# Tuning a minibinder against a Streptomyces DUF7848 domain-containing protein

Target, the DUF7848 domain-containing protein: MTIRSVIRMADWTIKGDRTPGASGPVYEVECTTCLEASDADERPRPPEDWALRHTGHNPGHRGYRAIITSFLRVTPAPGNPLHQEAP

Starting minibinder: EKIIKSKWEILKDGKIIFIAEVEFKGKKYKLYIEFDKNNKPIAAPVTSTEGNAEDFEIKFKAPVILKQ

Co-folded model of the target and the binder:
Amino acid sequence: MTIRSVIRMADWTIKGDRTPGASGPVYEVECTTCLEASDADERPRPPEDWALRHTGHNPGHRGYRAIITSFLRVTPAPGNPLHQEAP
Amino acid sequence: EKIIKSKWEILKDGKIIFIAEVEFKGKKYKLYIEFDKNNKPIAAPVTSTEGNAEDFEIKFKAPVILKQ
Repeated sequence: MTIRSVIRMADWTIKGDRTPGASGPVYEVECTTCLEASDADERPRPPEDWALRHTGHNPGHRGYRAIITSFLRVTPAPGNPLHQEAP
Repeated sequence: EKIIKSKWEILKDGKIIFIAEVEFKGKKYKLYIEFDKNNKPIAAPVTSTEGNAEDFEIKFKAPVILKQ
């Protein structure tokens, strides 16, 4: 008996990860002049403070990209062949 | 609350990648999801310059690979 693979389009749900222990959003900034970046931090202020200090040490480096990373959970939606009904 | 555009690819090793630009509550997000060879979603970071995604909830379509 030969096992075959079939590709099927399926429905998925993606939403904020609220499981116990899940990380909240993290914040970082990146200097668009030299591409150095702050550490990621769960608080928005430390990356902003890093940018202020970075410009203080590099007065021509004034542009920054703010990046917010959120963590999501992906689960099969009803109708997905991988969906498991809750008890 | 809508997918602006999306694409998916099946990689040589059988992984599936889903990439999307999403508008949710007036903010734009870039979504990248990787599924392993068993259709299990690998961690799905979403990035934005406009806000966090803690309230995020949307549905999307992506392929699954099923054994017969």

All structures and binding changes here were computed predictions, not measurements.

## The binder's loop and adjoining strands

The first variant, Glu54Asn, altered a loop residue that lay against target Pro25 and made a backbone hydrogen bond to target Arg18. Taken on its own, it appeared neutral for predicted binding, so the starting design remained the incumbent, the best so far. Asn54 kept the proline contact without the hydrogen bond, suggesting that neither that bond nor the charge was essential.

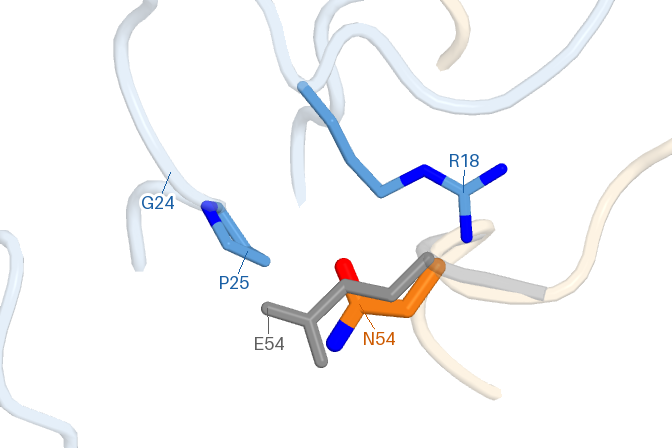
Glu54Asn is shown with the old side chain in gray, the new one in orange, and target Arg18, Gly24 and Pro25 in blue. The close-ups each come from a single predicted structure, whose polar contacts are dashed; the text follows the consensus of the predictions, so the two can differ.

Lys59Gln replaced a strand residue that only grazed target Trp12 and Thr13. With the binder carrying it, predicted affinity held steady, and it was not kept. Gln59 settled against Thr13, apparently too peripheral a contact to matter.

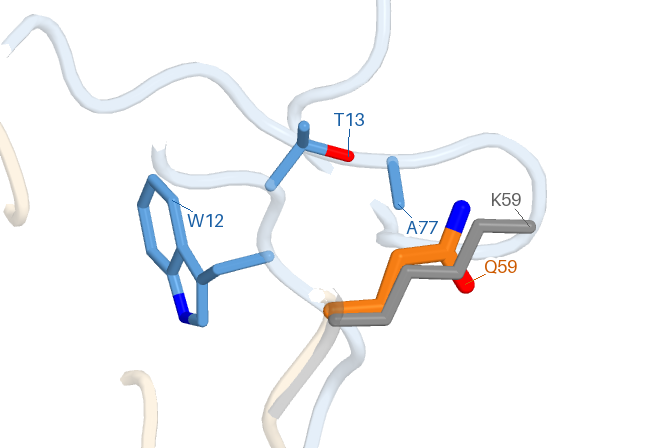
Lys59Gln is shown with target Trp12, Thr13 and Ala77.

Phe56Leu changed a loop residue that touched target Ile14 and Leu72 and shared a backbone hydrogen bond with target Gly16. Predicted affinity afterward stood far above the incumbent's, and this variant took its place. Leu56 kept Ile14 and Gly16 but released Leu72. Among other shifts, binder Ala43, Pro45 and Thr49 gained contacts with target Leu72, Phe71 and Arg65, respectively. The smaller hydrophobic side chain may have let the neighboring segment seat better.

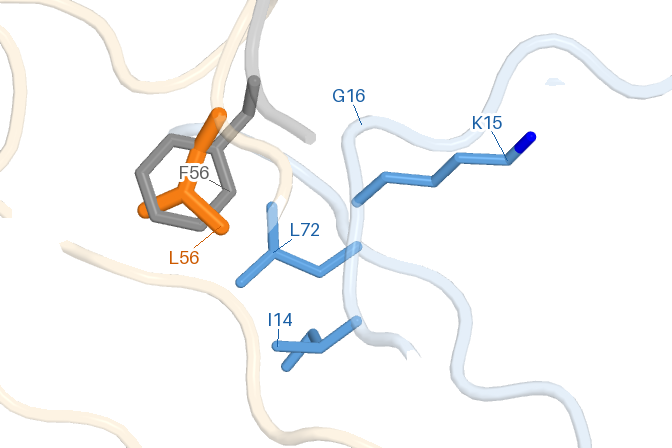
Phe56Leu is shown with target Ile14, Lys15, Gly16 and Leu72.

Ser48Trp + Lys59Asp + Phe60Trp altered the lightly engaged Lys59 and two residues that paired backbones with the target: Ser48 with target Ile68, and Phe60 with target Trp12. Phe60 also nestled among target Trp12, Ile14 and Val74. When these mutations were made, predicted binding dropped sharply, and they were discarded. The binder could not be placed reliably, leaving no contacts to interpret. Crowding by the tryptophans was plausible, but no single mutation could be blamed.

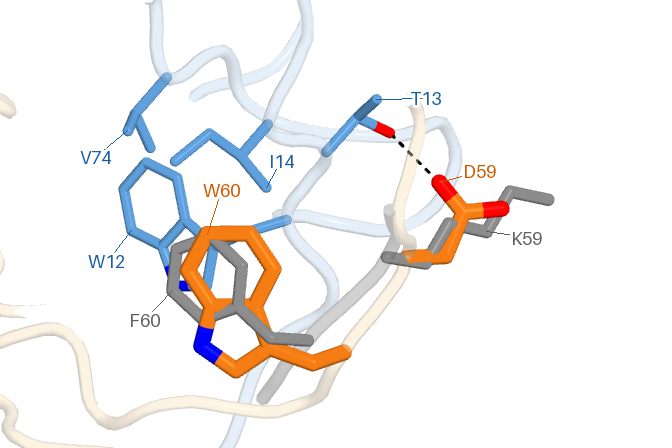
Phe60Trp and Lys59Asp are shown with target Trp12, Thr13, Ile14 and Val74.

Glu54Ile + Ala62Ile + Pro63Asn spanned loop and strand. Glu54 had met target Arg18 and Pro25, Ala62 had made backbone hydrogen bonds to target Ala10 and Trp12, and Pro63 had rested on target Met9. Applied to the incumbent, the set strongly disfavored modelled binding and was dropped. No trustworthy bound arrangement emerged, so disturbed strand pairing was only a guess.

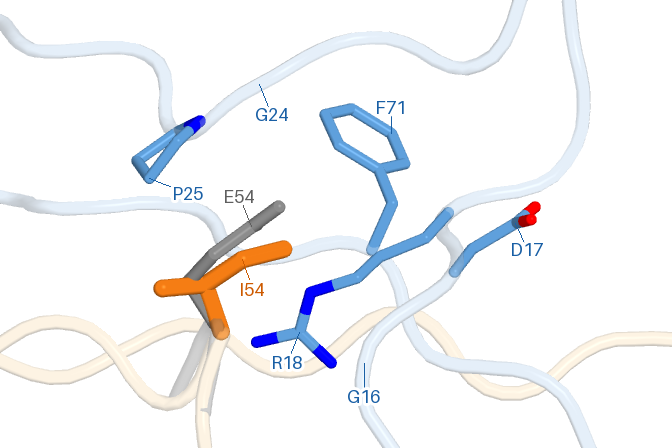
Glu54Ile is shown with nearby target residues, including Arg18, Pro25 and Phe71.

Asn52Ser shortened a loop residue lying against target Pro25 and Ile68. By itself it appeared neutral for predicted binding and was not retained. Ser52 kept only Pro25, suggesting that the Ile68 contact was dispensable.

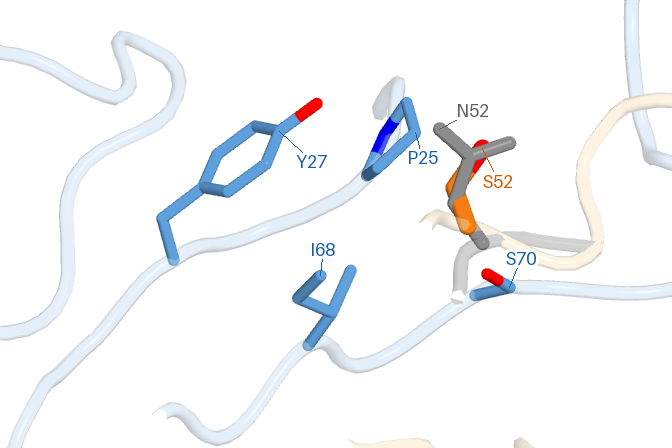
Asn52Ser is shown with target Pro25, Tyr27, Ile68 and Ser70.

Thr47Gln + Gly51Met + Asp55Glu replaced a threonine hydrogen-bonded to target Thr69, a glycine skimming target Ile68 and an aspartate salt-bridged to target Arg18. With all three in the binder, predicted affinity fell steeply, and the incumbent stayed. Gln47 touched target Ile67 and Thr69 without the hydrogen bond, Met51 gained nothing, and Glu55 lost the salt bridge. Lost polar contacts or the loss of glycine's flexibility might have contributed, but their effects were not separated.

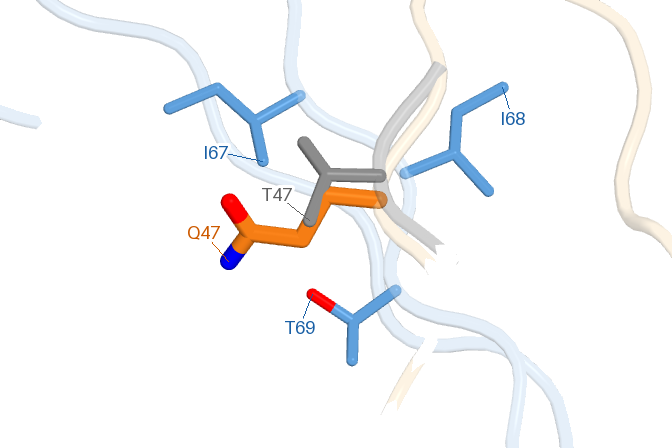
Thr47Gln is shown with target Ile67, Ile68 and Thr69.

## The C-terminal strand and the loop before it

Val64Ile enlarged a strand residue that paired backbones with target Arg8 and lay against target Arg8, Ala10 and Trp12. Predicted affinity stood level with that of the incumbent, which remained. Ile64 also reached target Pro81 and Leu82, but binder Leu66 lost Pro81, so the changes may have cancelled.

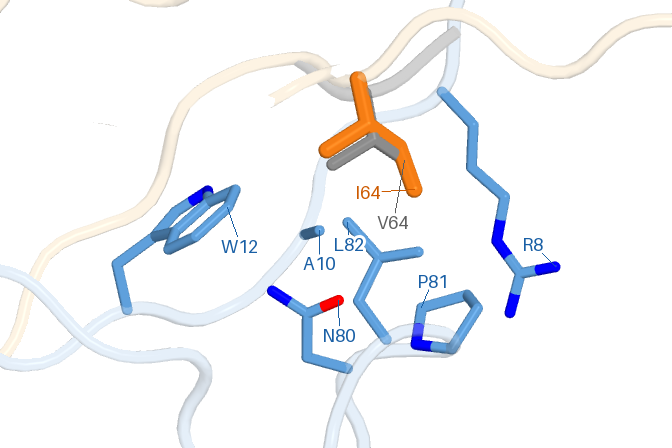
Val64Ile is shown with target Arg8, Ala10, Trp12, Asn80, Pro81 and Leu82.

Thr49Ser + Glu54Asn + Asp55Ser revisited the loop, where Thr49 touched target Arg65, Glu54 met target Arg18 and Pro25, and Asp55 formed the salt bridge. When these were made together, predicted binding went up, and the variant became the incumbent. Ser49 only brushed target Ala66 and Ile68, Asn54 preserved its position's contacts, and Ser55 gave up the salt bridge. Binder Asn52 gained a hydrogen bond to target Tyr27, so the less acidic loop may have settled more favorably, though no one mutation could be credited.

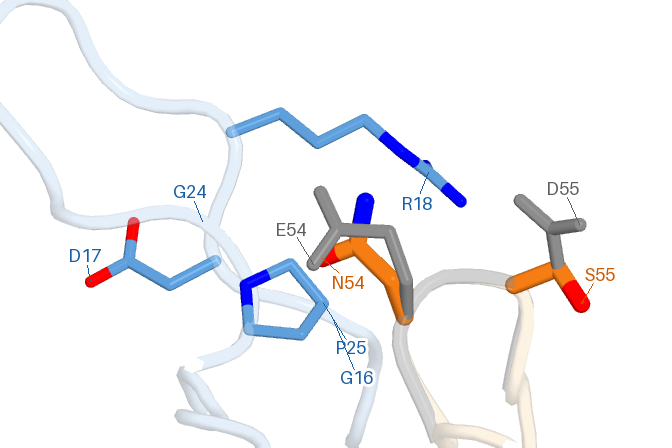
Glu54Asn and Asp55Ser are shown with target Gly16, Asp17, Arg18, Gly24 and Pro25.

Gly51Ile + Pro63Phe + Val64Met changed the glycine near target Ile68, the proline on target Met9 and the valine against target Arg8, Ala10 and Trp12. Applied to the incumbent, the trio heavily disfavored predicted binding and was rejected. Ile51 gained nothing, Phe63 added target Ile7, and Met64 traded its packing against Arg8 for target Pro81 and Leu82. Meanwhile, binder Trp8 lost target Met9, binder Asn39 lost Leu82, and binder Ala62 lost its hydrogen bond to Trp12. The added bulk may have displaced established contacts.

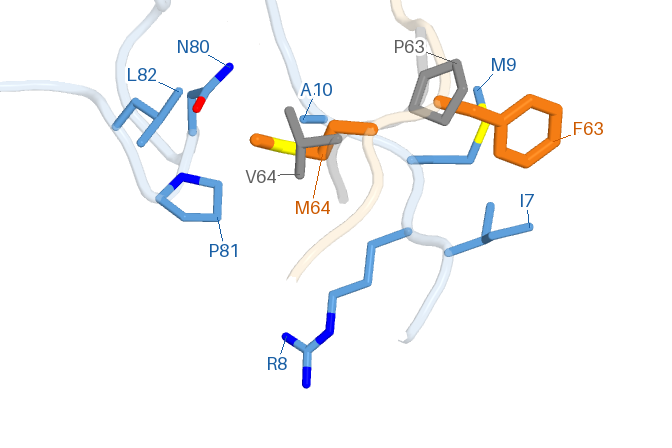
Val64Met and Pro63Phe are shown with target Ile7 through Ala10 and Asn80 through Leu82.

## The loop facing target Pro25 and Ser70

Asn52Pro replaced the residue touching target Pro25 and hydrogen-bonded to target Tyr27. Taken alone, it appeared neutral for modelled binding and was not adopted. Pro52 lost the bond but contacted target Ile68 as well as Pro25, perhaps an even exchange.

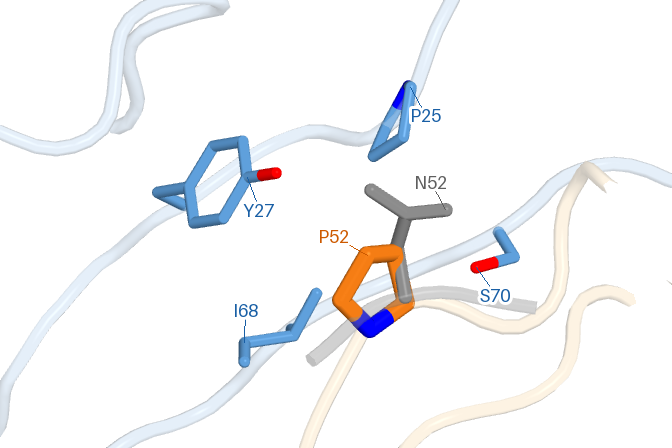
Asn52Pro is shown with target Pro25, Tyr27, Ile68 and Ser70.

Ala53Asn altered a residue with a backbone hydrogen bond to target Ser70. With asparagine there, expected affinity fell a long way, and alanine stayed. Asn53 hydrogen-bonded to Ser70 and pressed against it, while binder Leu56 shifted from target Ile14 to target Leu72, which binder Ala43 lost. A polar amide may have been costly beside this hydrophobic patch.

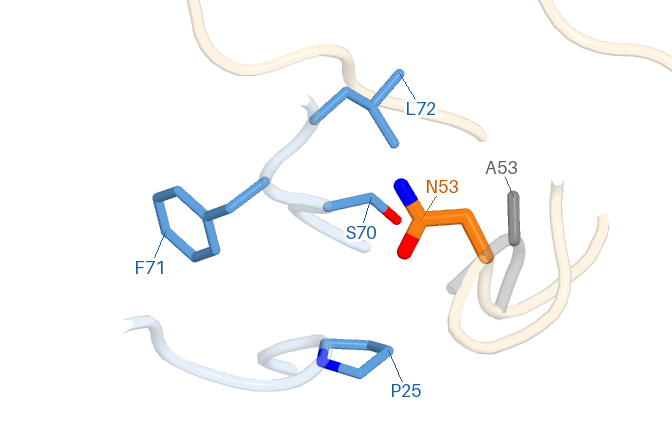
Ala53Asn is shown with target Pro25, Ser70, Phe71 and Leu72.

Ala53Leu replaced the same alanine beside target Ser70. Predicted affinity stood about level with the incumbent's, so nothing was carried forward. Leu53 kept the backbone bond and lay against target Ser70 and Leu72. Binder Leu56 again lost target Ile14, so polarity seemed a likelier explanation for asparagine's penalty than either size or that lost contact.

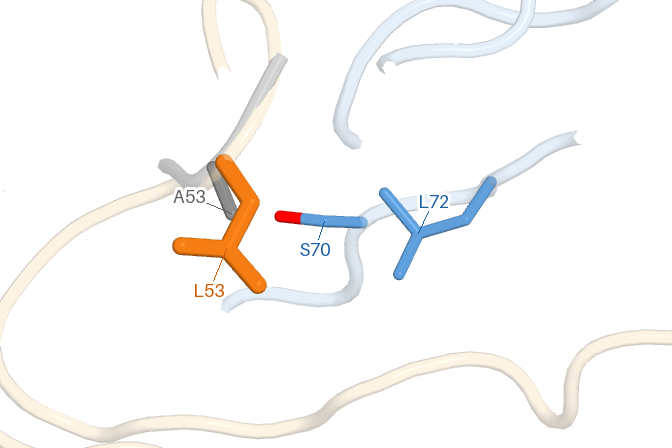
Ala53Leu is shown with target Ser70 and Leu72.

## The strand edges and hydrophobic face

Lys67Leu changed a residue at the fringe of target Arg4 and Ser5. When it was made, predicted binding stayed put, as did the incumbent. Leu67 merely brushed target Ile3, Arg4 and Ser5, probably burying too little surface to help.

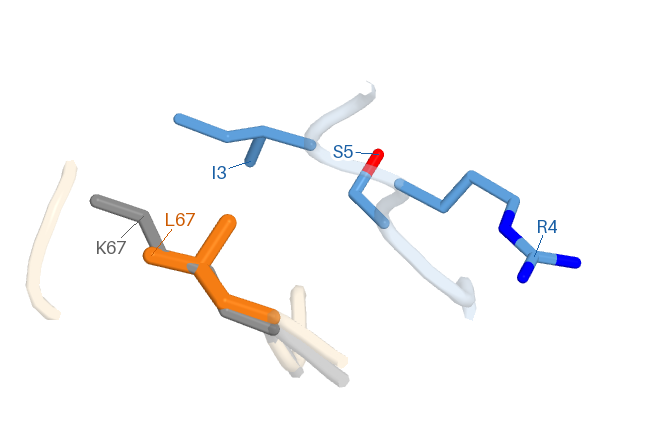
Lys67Leu is shown with target Ile3, Arg4 and Ser5.

Ile33Val + Val46Ala + Ser55Asp changed an isoleucine against target Ile14 and Val74, a valine that paired with target Ser70 and touched target Leu72, and a serine near target Arg18. Applied to the incumbent, the combination was neutral for computed binding and was set aside. Val33 lost Ile14, Ala46 kept both contacts, and Asp55 restored the salt bridge. Binder Ala44 also formed a backbone hydrogen bond with Leu72, so gains may have balanced losses.

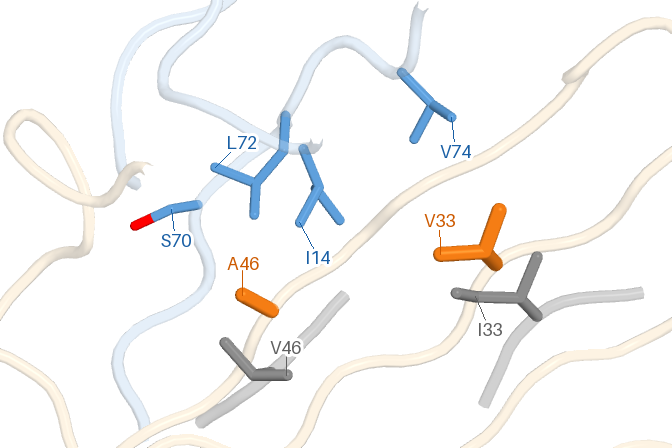
Val46Ala and Ile33Val are shown with target Ile14, Ser70, Leu72 and Val74.

Ile33Val + Lys59Arg + Val64Ile altered that same isoleucine, the lysine grazing target Trp12 and Thr13, and the valine on target Arg8, Ala10 and Trp12. Taken together, they appeared neutral for predicted binding and were not kept. Val33 again lost target Ile14, Arg59 hydrogen-bonded to Thr13 and reached target Ala77, and Ile64 again took over target Pro81 from binder Leu66. The new contacts apparently did no more than offset those lost.

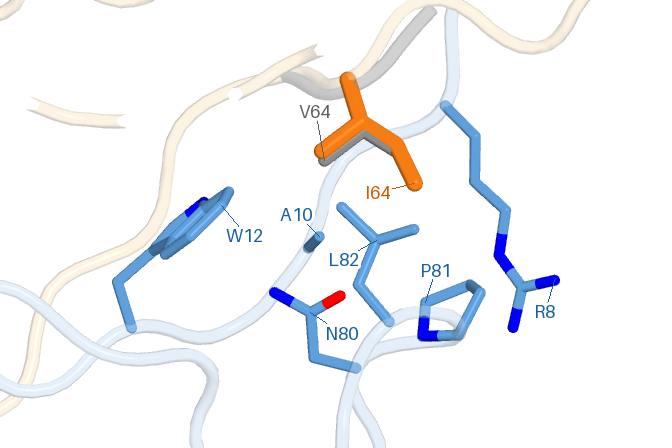
Val64Ile is shown with target Arg8, Ala10, Trp12 and Asn80 through Leu82.

## The whole interface

The best design carried Thr49Ser + Glu54Asn + Asp55Ser + Phe56Leu. Its interface was confidently modelled, and its predicted binding was far better than at the start.

Best design: EKIIKSKWEILKDGKIIFIAEVEFKGKKYKLYIEFDKNNKPIAAPVTSSEGNANSLEIKFKAPVILKQ

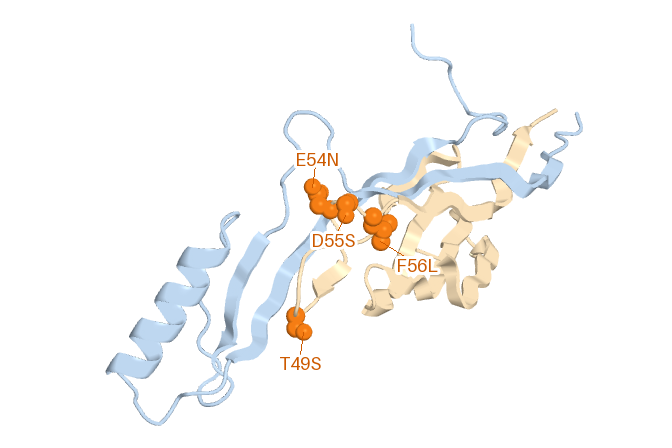
The whole complex is shown with the target in pale blue, the binder in pale orange and side chains that differ from the start as orange spheres.

The predictions favored a binder that paired backbones with two target strands: the even-numbered binder positions from 56 to 68 ran along target Gly16 to Arg4, and binder positions 46 and 48 met target Ser70 and Ile68. Hydrophobic binder residues Leu31, Ile33, Phe35, Pro41, Phe60 and Val64 covered the patch formed by target Trp12, Ile14 and Val74, while binder Lys61 formed a salt bridge with target Asp11.

Within the binder, the clearest predicted preference was leucine over phenylalanine at 56, followed by small, uncharged polar residues at 49, 54 and 55 as a set. Position 53 accepted alanine or leucine but not asparagine. Positions 52, 59 and 67 tolerated the single mutations tried, 64 accepted isoleucine, and the salt bridge to target Arg18 appeared optional. The predictions argued against combinations that put larger side chains in place of Gly51 or Pro63, or tryptophans at 48 and 60, although none of those mutations was tested alone.